Designing a minibinder for dynactin subunit 5

The target is dynactin subunit 5 from Dikarya: MEAGESTTRPPPTPSARPGEYIQTTATGNKISRRAIIYGASNIVLGGKCTIHSDVMIRGDLTRVVRATSDGSMPKNESSSSVVIVTGRYVSLGEGTVVRPPCKTYQGVFSYFPMRLGDYVHIGAHSVIEAAQIGHRVRIGDRCIIVR

The starting binder is: DLPPVTLRGFRVTPLFQEAIFGEGIVPVSGAFILETPSGIVYGVVVLDEGPAPESREELRAFLRRERREALEELSRIILERFLQ

Here is the predicted structure of the unmutated complex.
Amino acid sequence: MEAGESTTRPPPTPSARPGEYIQTTATGNKISRRAIIYGASNIVLGGKCTIHSDVMIRGDLTRVVRATSDGSMPKNESSSSVVIVTGRYVSLGEGTVVRPPCKTYQGVFSYFPMRLGDYVHIGAHSVIEAAQIGHRVRIGDRCIIVR
Amino acid sequence: DLPPVTLRGFRVTPLFQEAIFGEGIVPVSGAFILETPSGIVYGVVVLDEGPAPESREELRAFLRRERREALEELSRIILERFLQ
Repeated sequence: MEAGESTTRPPPTPSARPGEYIQTTATGNKISRRAIIYGASNIVLGGKCTIHSDVMIRGDLTRVVRATSDGSMPKNESSSSVVIVTGRYVSLGEGTVVRPPCKTYQGVFSYFPMRLGDYVHIGAHSVIEAAQIGHRVRIGDRCIIVR
Repeated sequence: DLPPVTLRGFRVTPLFQEAIFGEGIVPVSGAFILETPSGIVYGVVVLDEGPAPESREELRAFLRRERREALEELSRIILERFLQ
């Protein structure tokens, strides 16, 4: 069944792989065009990572701006823009969600930056909400990792 | 193993410190099997930053403390990801 296909002349041959991956030139990351990425400017991929389809990365969940009303200047020293950092050769399987952990401490809600090491493989339909994942970790499908 | 608990229609079965990860060694404070009302099964791991327990008594105290926090996280996960 045909749905949404163009009926005009065929597109140029060299780029005829729609819905596949976008490859970054500097770092060699492969990111599915179907990946759902929020706050991309707050996300650092270590290079040669593969982000499969329907992966959601919540780089928009920044630390809560706090305490400007204290008279003290906000201490947003944790690289205020960087929320999610991964190492090299990280693979995120289809449908996996990667988002910062959160914690309410003494009535104050905050997201915390998250970091994944090198050679981390995460399967499909998993949820990663951990502040830190070490190196050379393999996590399977439908796994929910928190903290 | 331990008896399952029901949270908002989800079946939660606590596990002893089973590693869900392949080749990596990751400290685990709690592990659970989460079954959705539709029958989809998830493995859930709550990571811990503290030292690993070295005795059965330390293990039991460790699991009791971390389990309470892990169940709070599970309730949030259920509400946020599955019951939006």

All structures and binding outcomes here are computed predictions, and none has been measured in an experiment.

1. Is the interaction with the target likely to be reinforced by Glu73Ala/Glu80Trp/Phe82Ala? All three positions lie in the helix of the starting binder, which is the baseline and has no reliable placement on the target. Prediction: No, likely undermined. The candidate cannot be placed reliably either, so no contact explains the result of trading two acids for nonpolar residues and removing an aromatic ring.

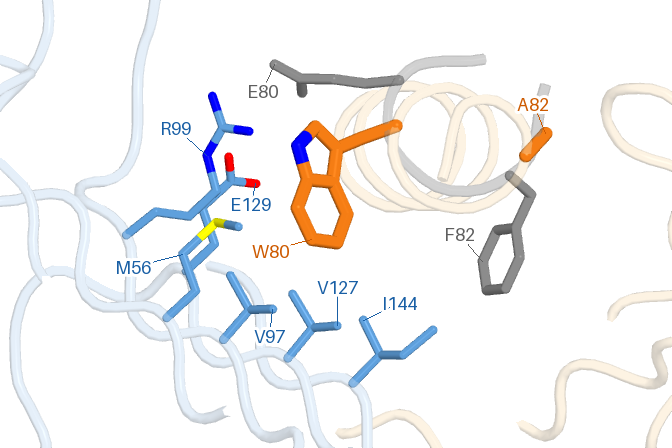
Glu80Trp and Phe82Ala near target Met56, Val97, Arg99, Val127, Glu129 and Ile144, with old side chains in gray, new ones in orange and target residues in blue. Dashes in these pictures mark polar contacts in a single prediction; the discussion ignores those that don't recur across predictions.

2. Gain, loss or no change from Tyr42Ile/Leu47Phe/Glu80Ile? Tyr42 and Leu47 belong to the binder's fourth strand and Glu80 to its helix, all without known partners. Prediction: Loss. The substitutions add hydrophobic character, but no dependable binding mode emerges to show why they fall short.

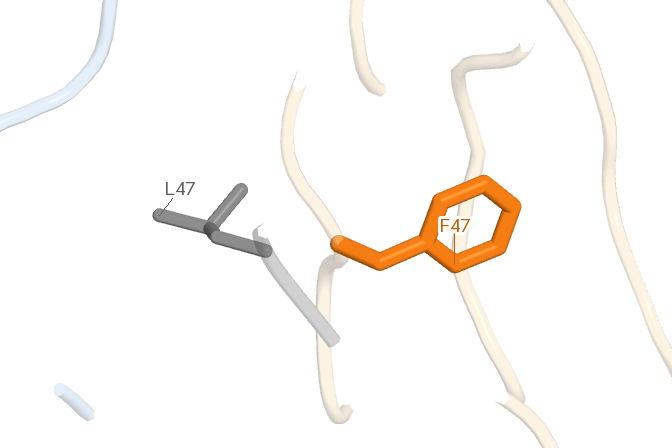
Leu47Phe, with the old binder laid onto the new pose and no target residue close enough to draw.

3. Does Arg65Glu/Ile77Glu/Arg81His strengthen the binder's predicted hold on the target? These helix residues have no established contacts. Prediction: No, binding gets weaker. The helix becomes considerably more negative and gives up a hydrophobic side chain. With the placement still uncertain, neither change can be singled out.

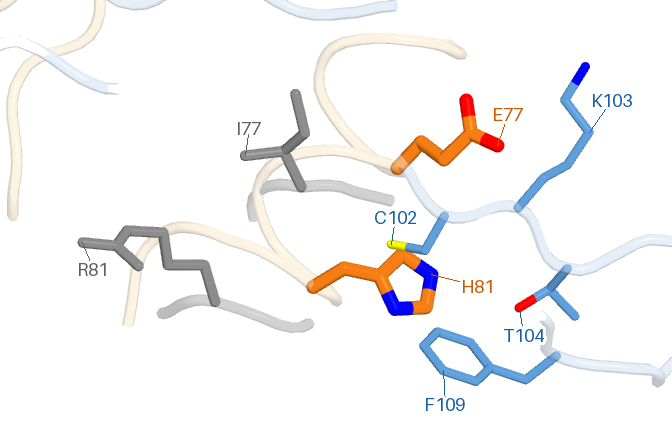
Arg81His and Ile77Glu near target Cys102, Lys103, Thr104 and Phe109, with the old binder laid onto the new pose.

4. How is predicted binding affected by Glu23Arg/Ile40Val/Glu80Arg? The positions fall in a binder loop, the fourth strand and the helix, respectively, with no assignable partners. Prediction: Negatively. Making the binder more positive while shortening Ile40 produces no settled complex, and the cause of the decline is unclear.

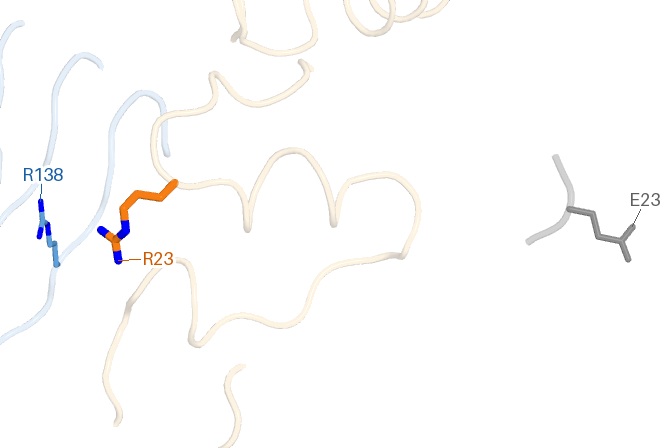
Glu23Arg near target Arg138, with the old binder laid onto the new pose.

5. Does the Phe21Glu/Ser38Glu/Val45Ile variant gain or lose predicted affinity? Phe21 is in the binder's second strand, Ser38 in a loop and Val45 in the fourth strand, and what they touch is unresolved. Prediction: It loses affinity. Replacing an aromatic strand residue with an acid might unsettle the fold, though there is no trustworthy interface to check this against.

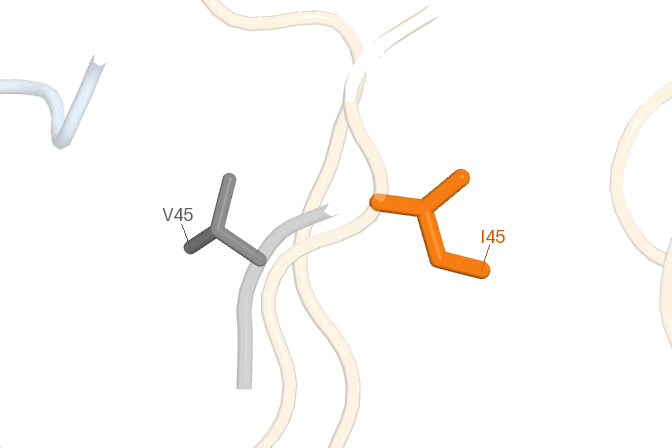
Val45Ile, with the old binder laid onto the new pose and no target residue within drawing range.

6. Would Phe21Leu/Glu23Val/Val45Ile be expected to bind the target more weakly than the baseline, or more strongly? The same two strand positions change along with loop residue Glu23, again without defined contacts. Prediction: Weaker, most likely. Keeping position 21 hydrophobic is not enough in this combination, and the docking remains ambiguous.

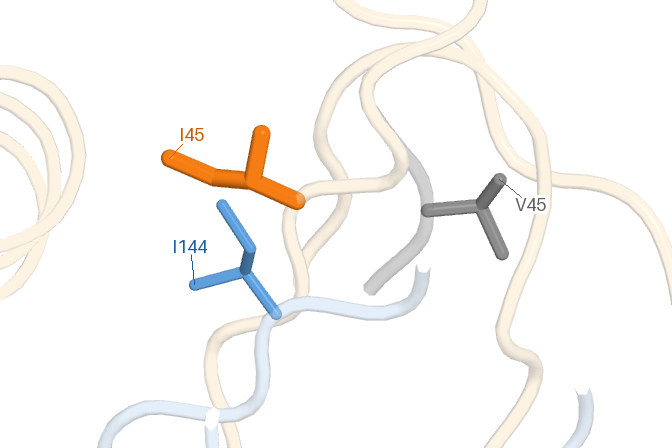
Val45Ile near target Ile144, with the old binder laid onto the new pose.

7. Is the interaction likely to be reinforced by Tyr42Met/Val46Ile/Glu73Arg? Neither the binder's two fourth-strand residues nor Glu73 in its helix has a dependable partner. Prediction: No, likely undermined. The strand loses a ring and the helix has a charge reversed, but the complex is too poorly defined to say which matters.

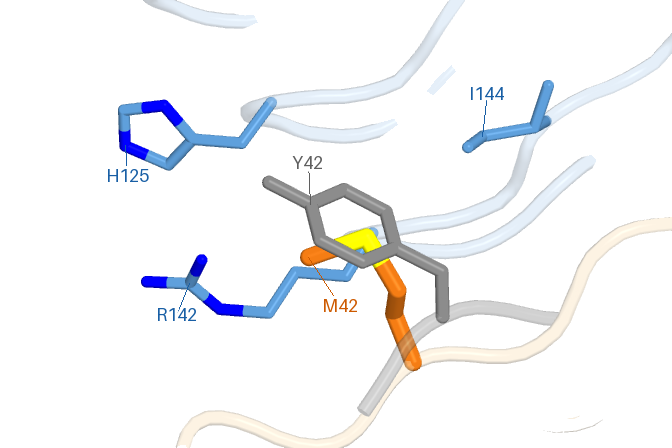
Tyr42Met near target His125, Arg142 and Ile144.

8. Gain, loss or no change from Ile40Glu/Arg76Trp/Ile77Asn? Ile40 is in the binder's fourth strand and the others are helix neighbors, all with undetermined contacts. Prediction: Loss. The candidate finds no clear site. Glutamate and asparagine suit hydrophobic packing less well than isoleucine, which could contribute.

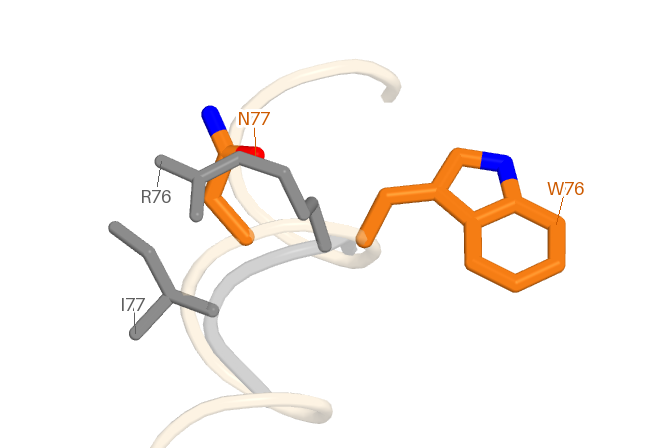
Ile77Asn and Arg76Trp, with the old binder laid onto the new pose and no target residue near enough to show.

9. Does Gly22Ala/Glu69Lys/Glu80Lys strengthen the predicted hold on the target? The binder's loop glycine and two helix acids have no identifiable partners. Prediction: No, binding gets weaker. As with Glu23Arg/Ile40Val/Glu80Arg, added positive charge comes without a convincing placement, leaving no contacts to explain the result.

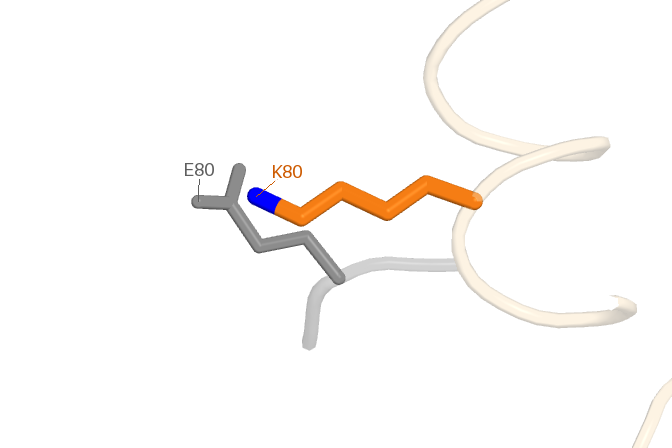
Glu80Lys, with the old binder laid onto the new pose and no target residue close enough to draw.

10. How is predicted binding affected by Phe21Pro/Leu47Asp/Ile77Leu? Phe21 and Leu47 occupy binder strands and Ile77 the helix, with their contacts unknown. Prediction: Negatively, and the starting binder remains the baseline. Proline and aspartate are both poor strand formers, a plausible cost that the uncertain structure cannot confirm.

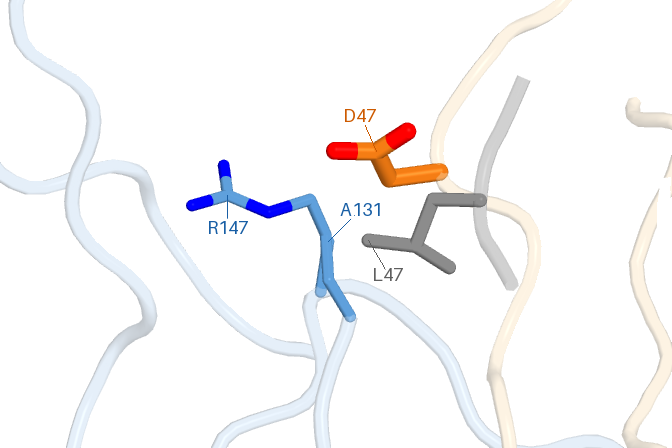
Leu47Asp near target Ala131 and Arg147, with the old binder laid onto the new pose.

11. Does the Gly43Arg/Arg60Glu/Ile77Phe variant gain or lose predicted affinity? Gly43 lies in the binder's fourth strand and the other two in its helix, none with established contacts. Prediction: It gains affinity and becomes the baseline, carrying all three substitutions forward. A defined interface now appears. Binder Arg43 forms backbone hydrogen bonds with target Arg142 and Ile144 and rests against Cys143. Binder Phe77 lies on target Val127, Ile144 and Val146, while Glu60 makes no lasting contact. Replacing a flexible glycine may steady the strand for pairing, and a broad ring suits that hydrophobic patch, but their contributions cannot be separated.

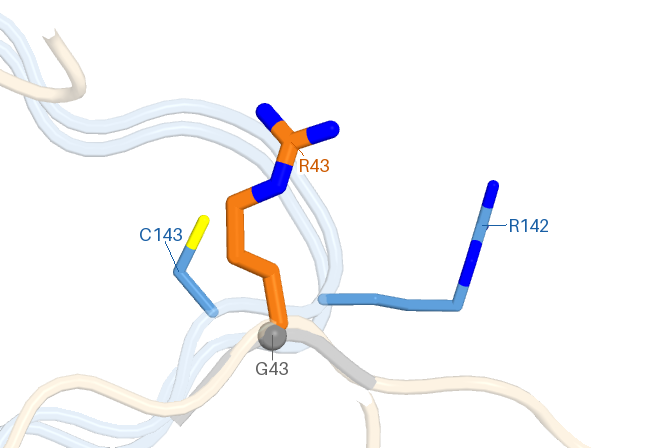
Gly43Arg beside target Arg142 and Cys143.

12. Would Glu23Gln/Arg43His/Glu80Lys be predicted to bind more weakly than the baseline, or more strongly? Binder Glu23 only grazes target Arg136, and Glu80 has no steady partner. Arg43 pairs through its backbone with target Arg142 and Ile144 and touches Cys143. Prediction: Much weaker, most likely. The defined binding mode disappears. Histidine could make the same backbone bonds, so those alone do not explain the loss. Its side chain may fit less well, or the removal of two acids may matter near this arginine-rich surface.

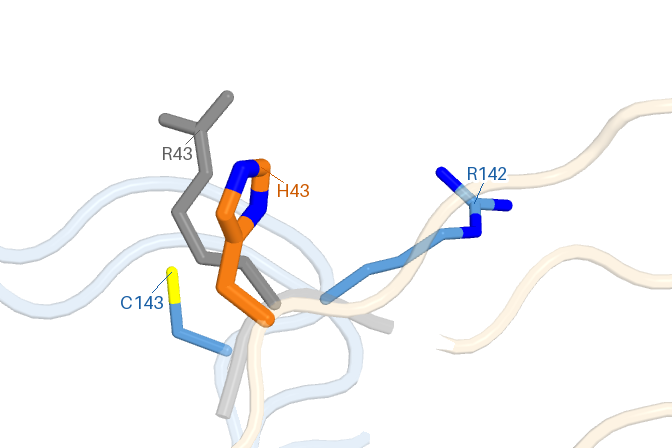
Arg43His beside target Arg142 and Cys143.

13. Is the interaction likely to be reinforced by Ser29Tyr/Arg76Ile/Phe77Met? Ser29, in the binder's third strand, and Arg76 make no sustained target contact, whereas Phe77 covers target Val127, Ile144 and Val146. Prediction: No, likely undermined. The placement becomes unreliable. Flexible methionine may cover the patch less well than a flat ring, consistent with glutamate, asparagine and leucine at position 77 also appearing in unsuccessful candidates. None of these was tried alone.

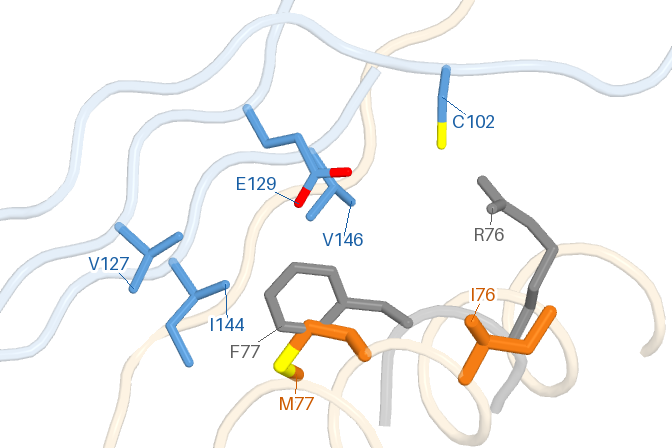
Phe77Met and Arg76Ile near target Cys102, Val127, Glu129, Ile144 and Val146.

14. Gain, loss or no change from Pro27Asp/Glu73Thr/Arg81His? Pro27, in the binder's third strand, has no steady target contact. In the helix, Glu73 brushes target Arg147, and Arg81 sits close to the like-charged target Arg99. Prediction: A large gain, and all three substitutions join the baseline. The binder shifts, bringing Thr73 against target Val146 and His81 against Val97 and Val127, while Asp27 has no steady partner. Binder Ile40 also gains contact with target Arg142, and binder Arg76 forms a salt bridge with target Glu129. Relieving repulsion and offering less charged side chains to the valines probably lets the helix settle. Arg81His also appears in candidate 3, which loses, so any benefit seems to depend on its surroundings, perhaps including Phe77.

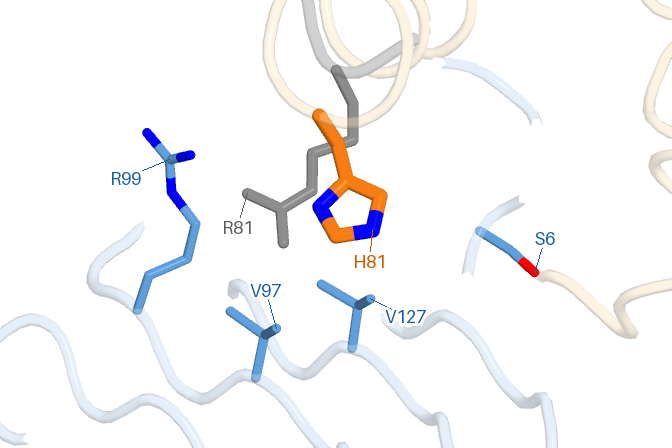
Arg81His near target Ser6, Val97, Arg99 and Val127.

15. Does Glu49Arg/Arg76Val/Phe82Ala strengthen the predicted hold on the target? Glu49, in the binder's fourth strand, forms a salt bridge with target Arg147, and Arg76 forms one with target Glu129. Binder Phe82 leans on target Ile144. Prediction: No, binding gets much weaker. The binder sits differently, and none of the new residues keeps a steady contact. Arginine at position 49 would repel the former partner, valine cannot make a salt bridge, and alanine offers little packing surface. Any of these could contribute.

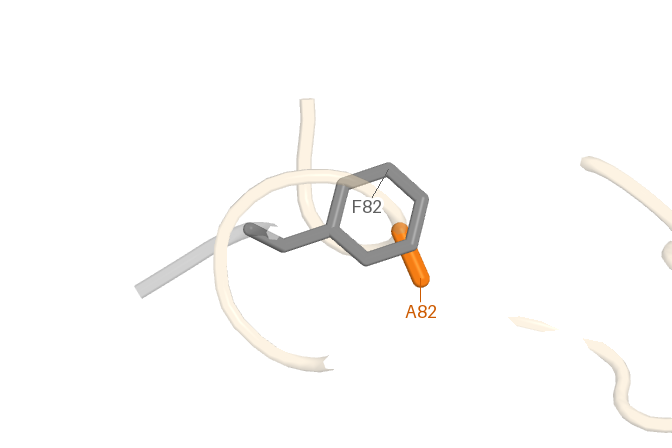
Phe82Ala, with the old binder laid onto the new pose and no target residue within drawing range.

16. How is predicted binding affected by Asp1Ser/Ser75Asp/Leu79Lys? Asp1 is at the binder's amino terminus and the others are in its helix, none in steady contact with the target. Prediction: It isn't, really, and the baseline is retained. The new residues also stay out of the interface, which probably explains the tolerance. Binder Ile40 loses its contact with target Arg142, suggesting that this contact is dispensable.

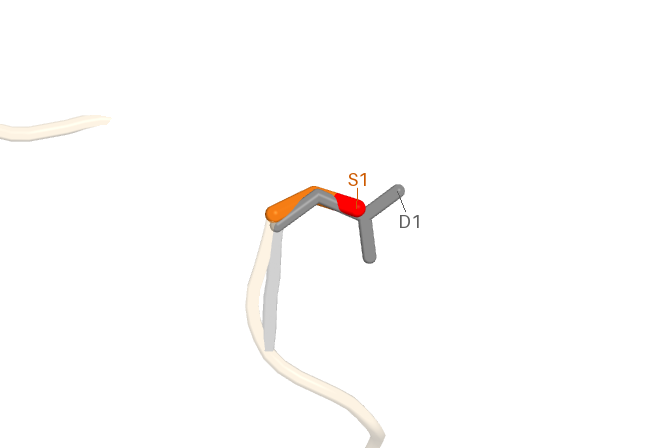
Asp1Ser, with no target residue near enough to show.

17. Does the Ile40Asn/Tyr42Trp/Leu47Phe variant gain or lose predicted affinity? Along the binder's fourth strand, Ile40 touches target Arg142, and Tyr42 lies against Arg142 and Ile144. Leu47 meets target Ile145 and forms a backbone hydrogen bond with Val146. Prediction: It loses a great deal of affinity. No dependable placement survives. Larger rings may crowd the paired strands, and asparagine favors strand structure less than isoleucine does.

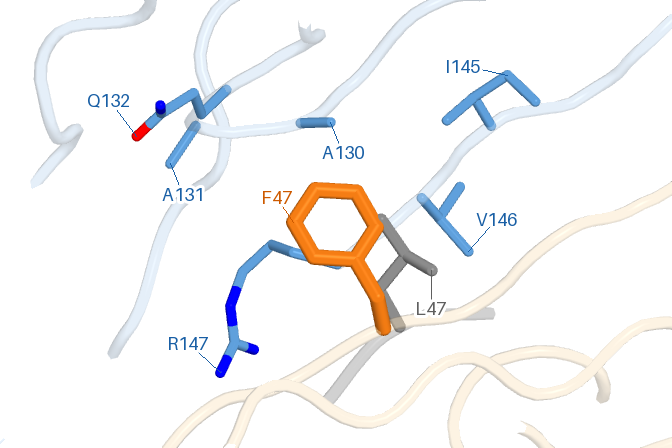
Leu47Phe near target Ala130, Ala131, Gln132, Ile145, Val146 and Arg147.

18. Would Tyr42Leu/Leu74Phe/Leu83Ala be expected to bind more weakly than the baseline, or more strongly? Binder Tyr42 rests on target Arg142 and Ile144. In the helix, Leu74 makes only glancing contact with target Val146, and Leu83 has no steady partner. Prediction: Much weaker, most likely. The complex becomes ill defined. Leucine lacks tyrosine's flat face for lying along an arginine, although the helix substitutions might instead disturb the binder's own packing.

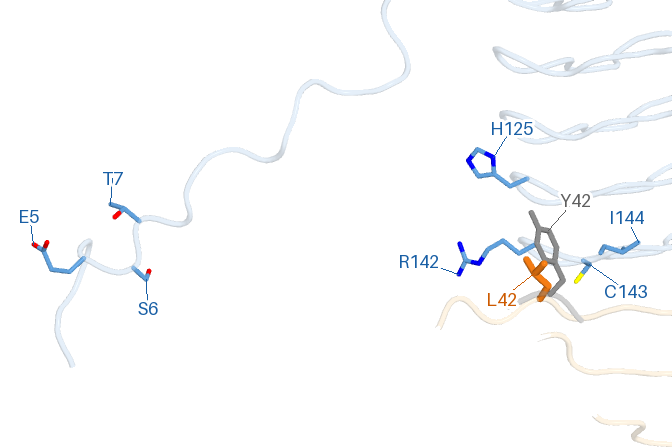
Tyr42Leu near target Glu5, Ser6, Thr7, His125, Arg142, Cys143 and Ile144.

19. Is the interaction likely to be reinforced by Tyr42Ser/Val46Tyr/Phe82Thr? Binder Tyr42 contacts target Arg142 and Ile144, binder Val46 meets target Val146, and binder Phe82 touches target Ile144. Prediction: No, likely badly undermined. The binder no longer has a clear placement. Removing both rings probably leaves target Ile144 less covered, while tyrosine may be too bulky at position 46. Every replacement tried for Tyr42, including aromatic tryptophan, belongs to a losing candidate. This hints at a specific fit, though other substitutions always accompany it.

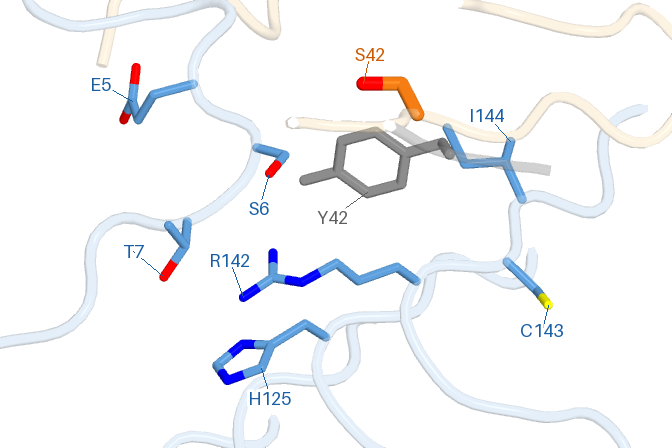
Tyr42Ser near target Glu5, Ser6, Thr7, His125, Arg142, Cys143 and Ile144, with the variant laid onto the earlier design's pose.

The best design overall is candidate 14, Pro27Asp/Gly43Arg/Arg60Glu/Glu73Thr/Ile77Phe/Arg81His relative to the start. It has a confidently modelled interface and far better predicted binding than the starting binder.

Its sequence is: DLPPVTLRGFRVTPLFQEAIFGEGIVDVSGAFILETPSGIVYRVVVLDEGPAPESREELEAFLRRERREALETLSRFILEHFLQ

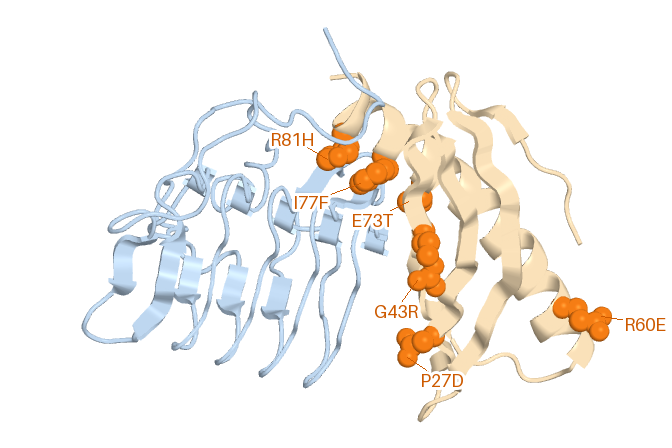
The whole final complex, with the target in pale blue, the binder in pale orange and the side chains that differ from the start as orange spheres.

What does this target want from a binder? The predictions favor a strand that pairs with the target from Arg142 to Val146, using the backbone of binder Arg43, Val45 and Leu47. Position 43 does best with arginine among the residues tried. Tyr42 supplies a flat ring against target Arg142 and Ile144, and Val44, Val45, Val46 and Leu47 supply modest aliphatic side chains against target Ile144, Ile145 and Val146.

Beside that strand, the predictions favor a helix covering the target's hydrophobic patch. Binder Phe77 spans target Val127, Ile144 and Val146, and Phe82 adds another ring at Ile144. Small, neutral Thr73 meets target Val146, and largely uncharged His81 meets Val97 and Val127. Around these, complementary charges pair binder Glu49 with target Arg147, binder Arg76 with target Glu129, and binder Glu80 with target Arg99, although Glu80 also lies near the like-charged Glu129.

The predictions weigh against glycine in the pairing strand, bulky rings at binder positions 46 and 47, replacing the aromatics at 42, 77 and 82, removing the salt bridges, and placing positive charge beside target Arg99 or Arg147. Binder positions 1, 75 and 79 appear more forgiving. Because every candidate combines substitutions, these preferences are inferences from groups of changes and their modelled contacts.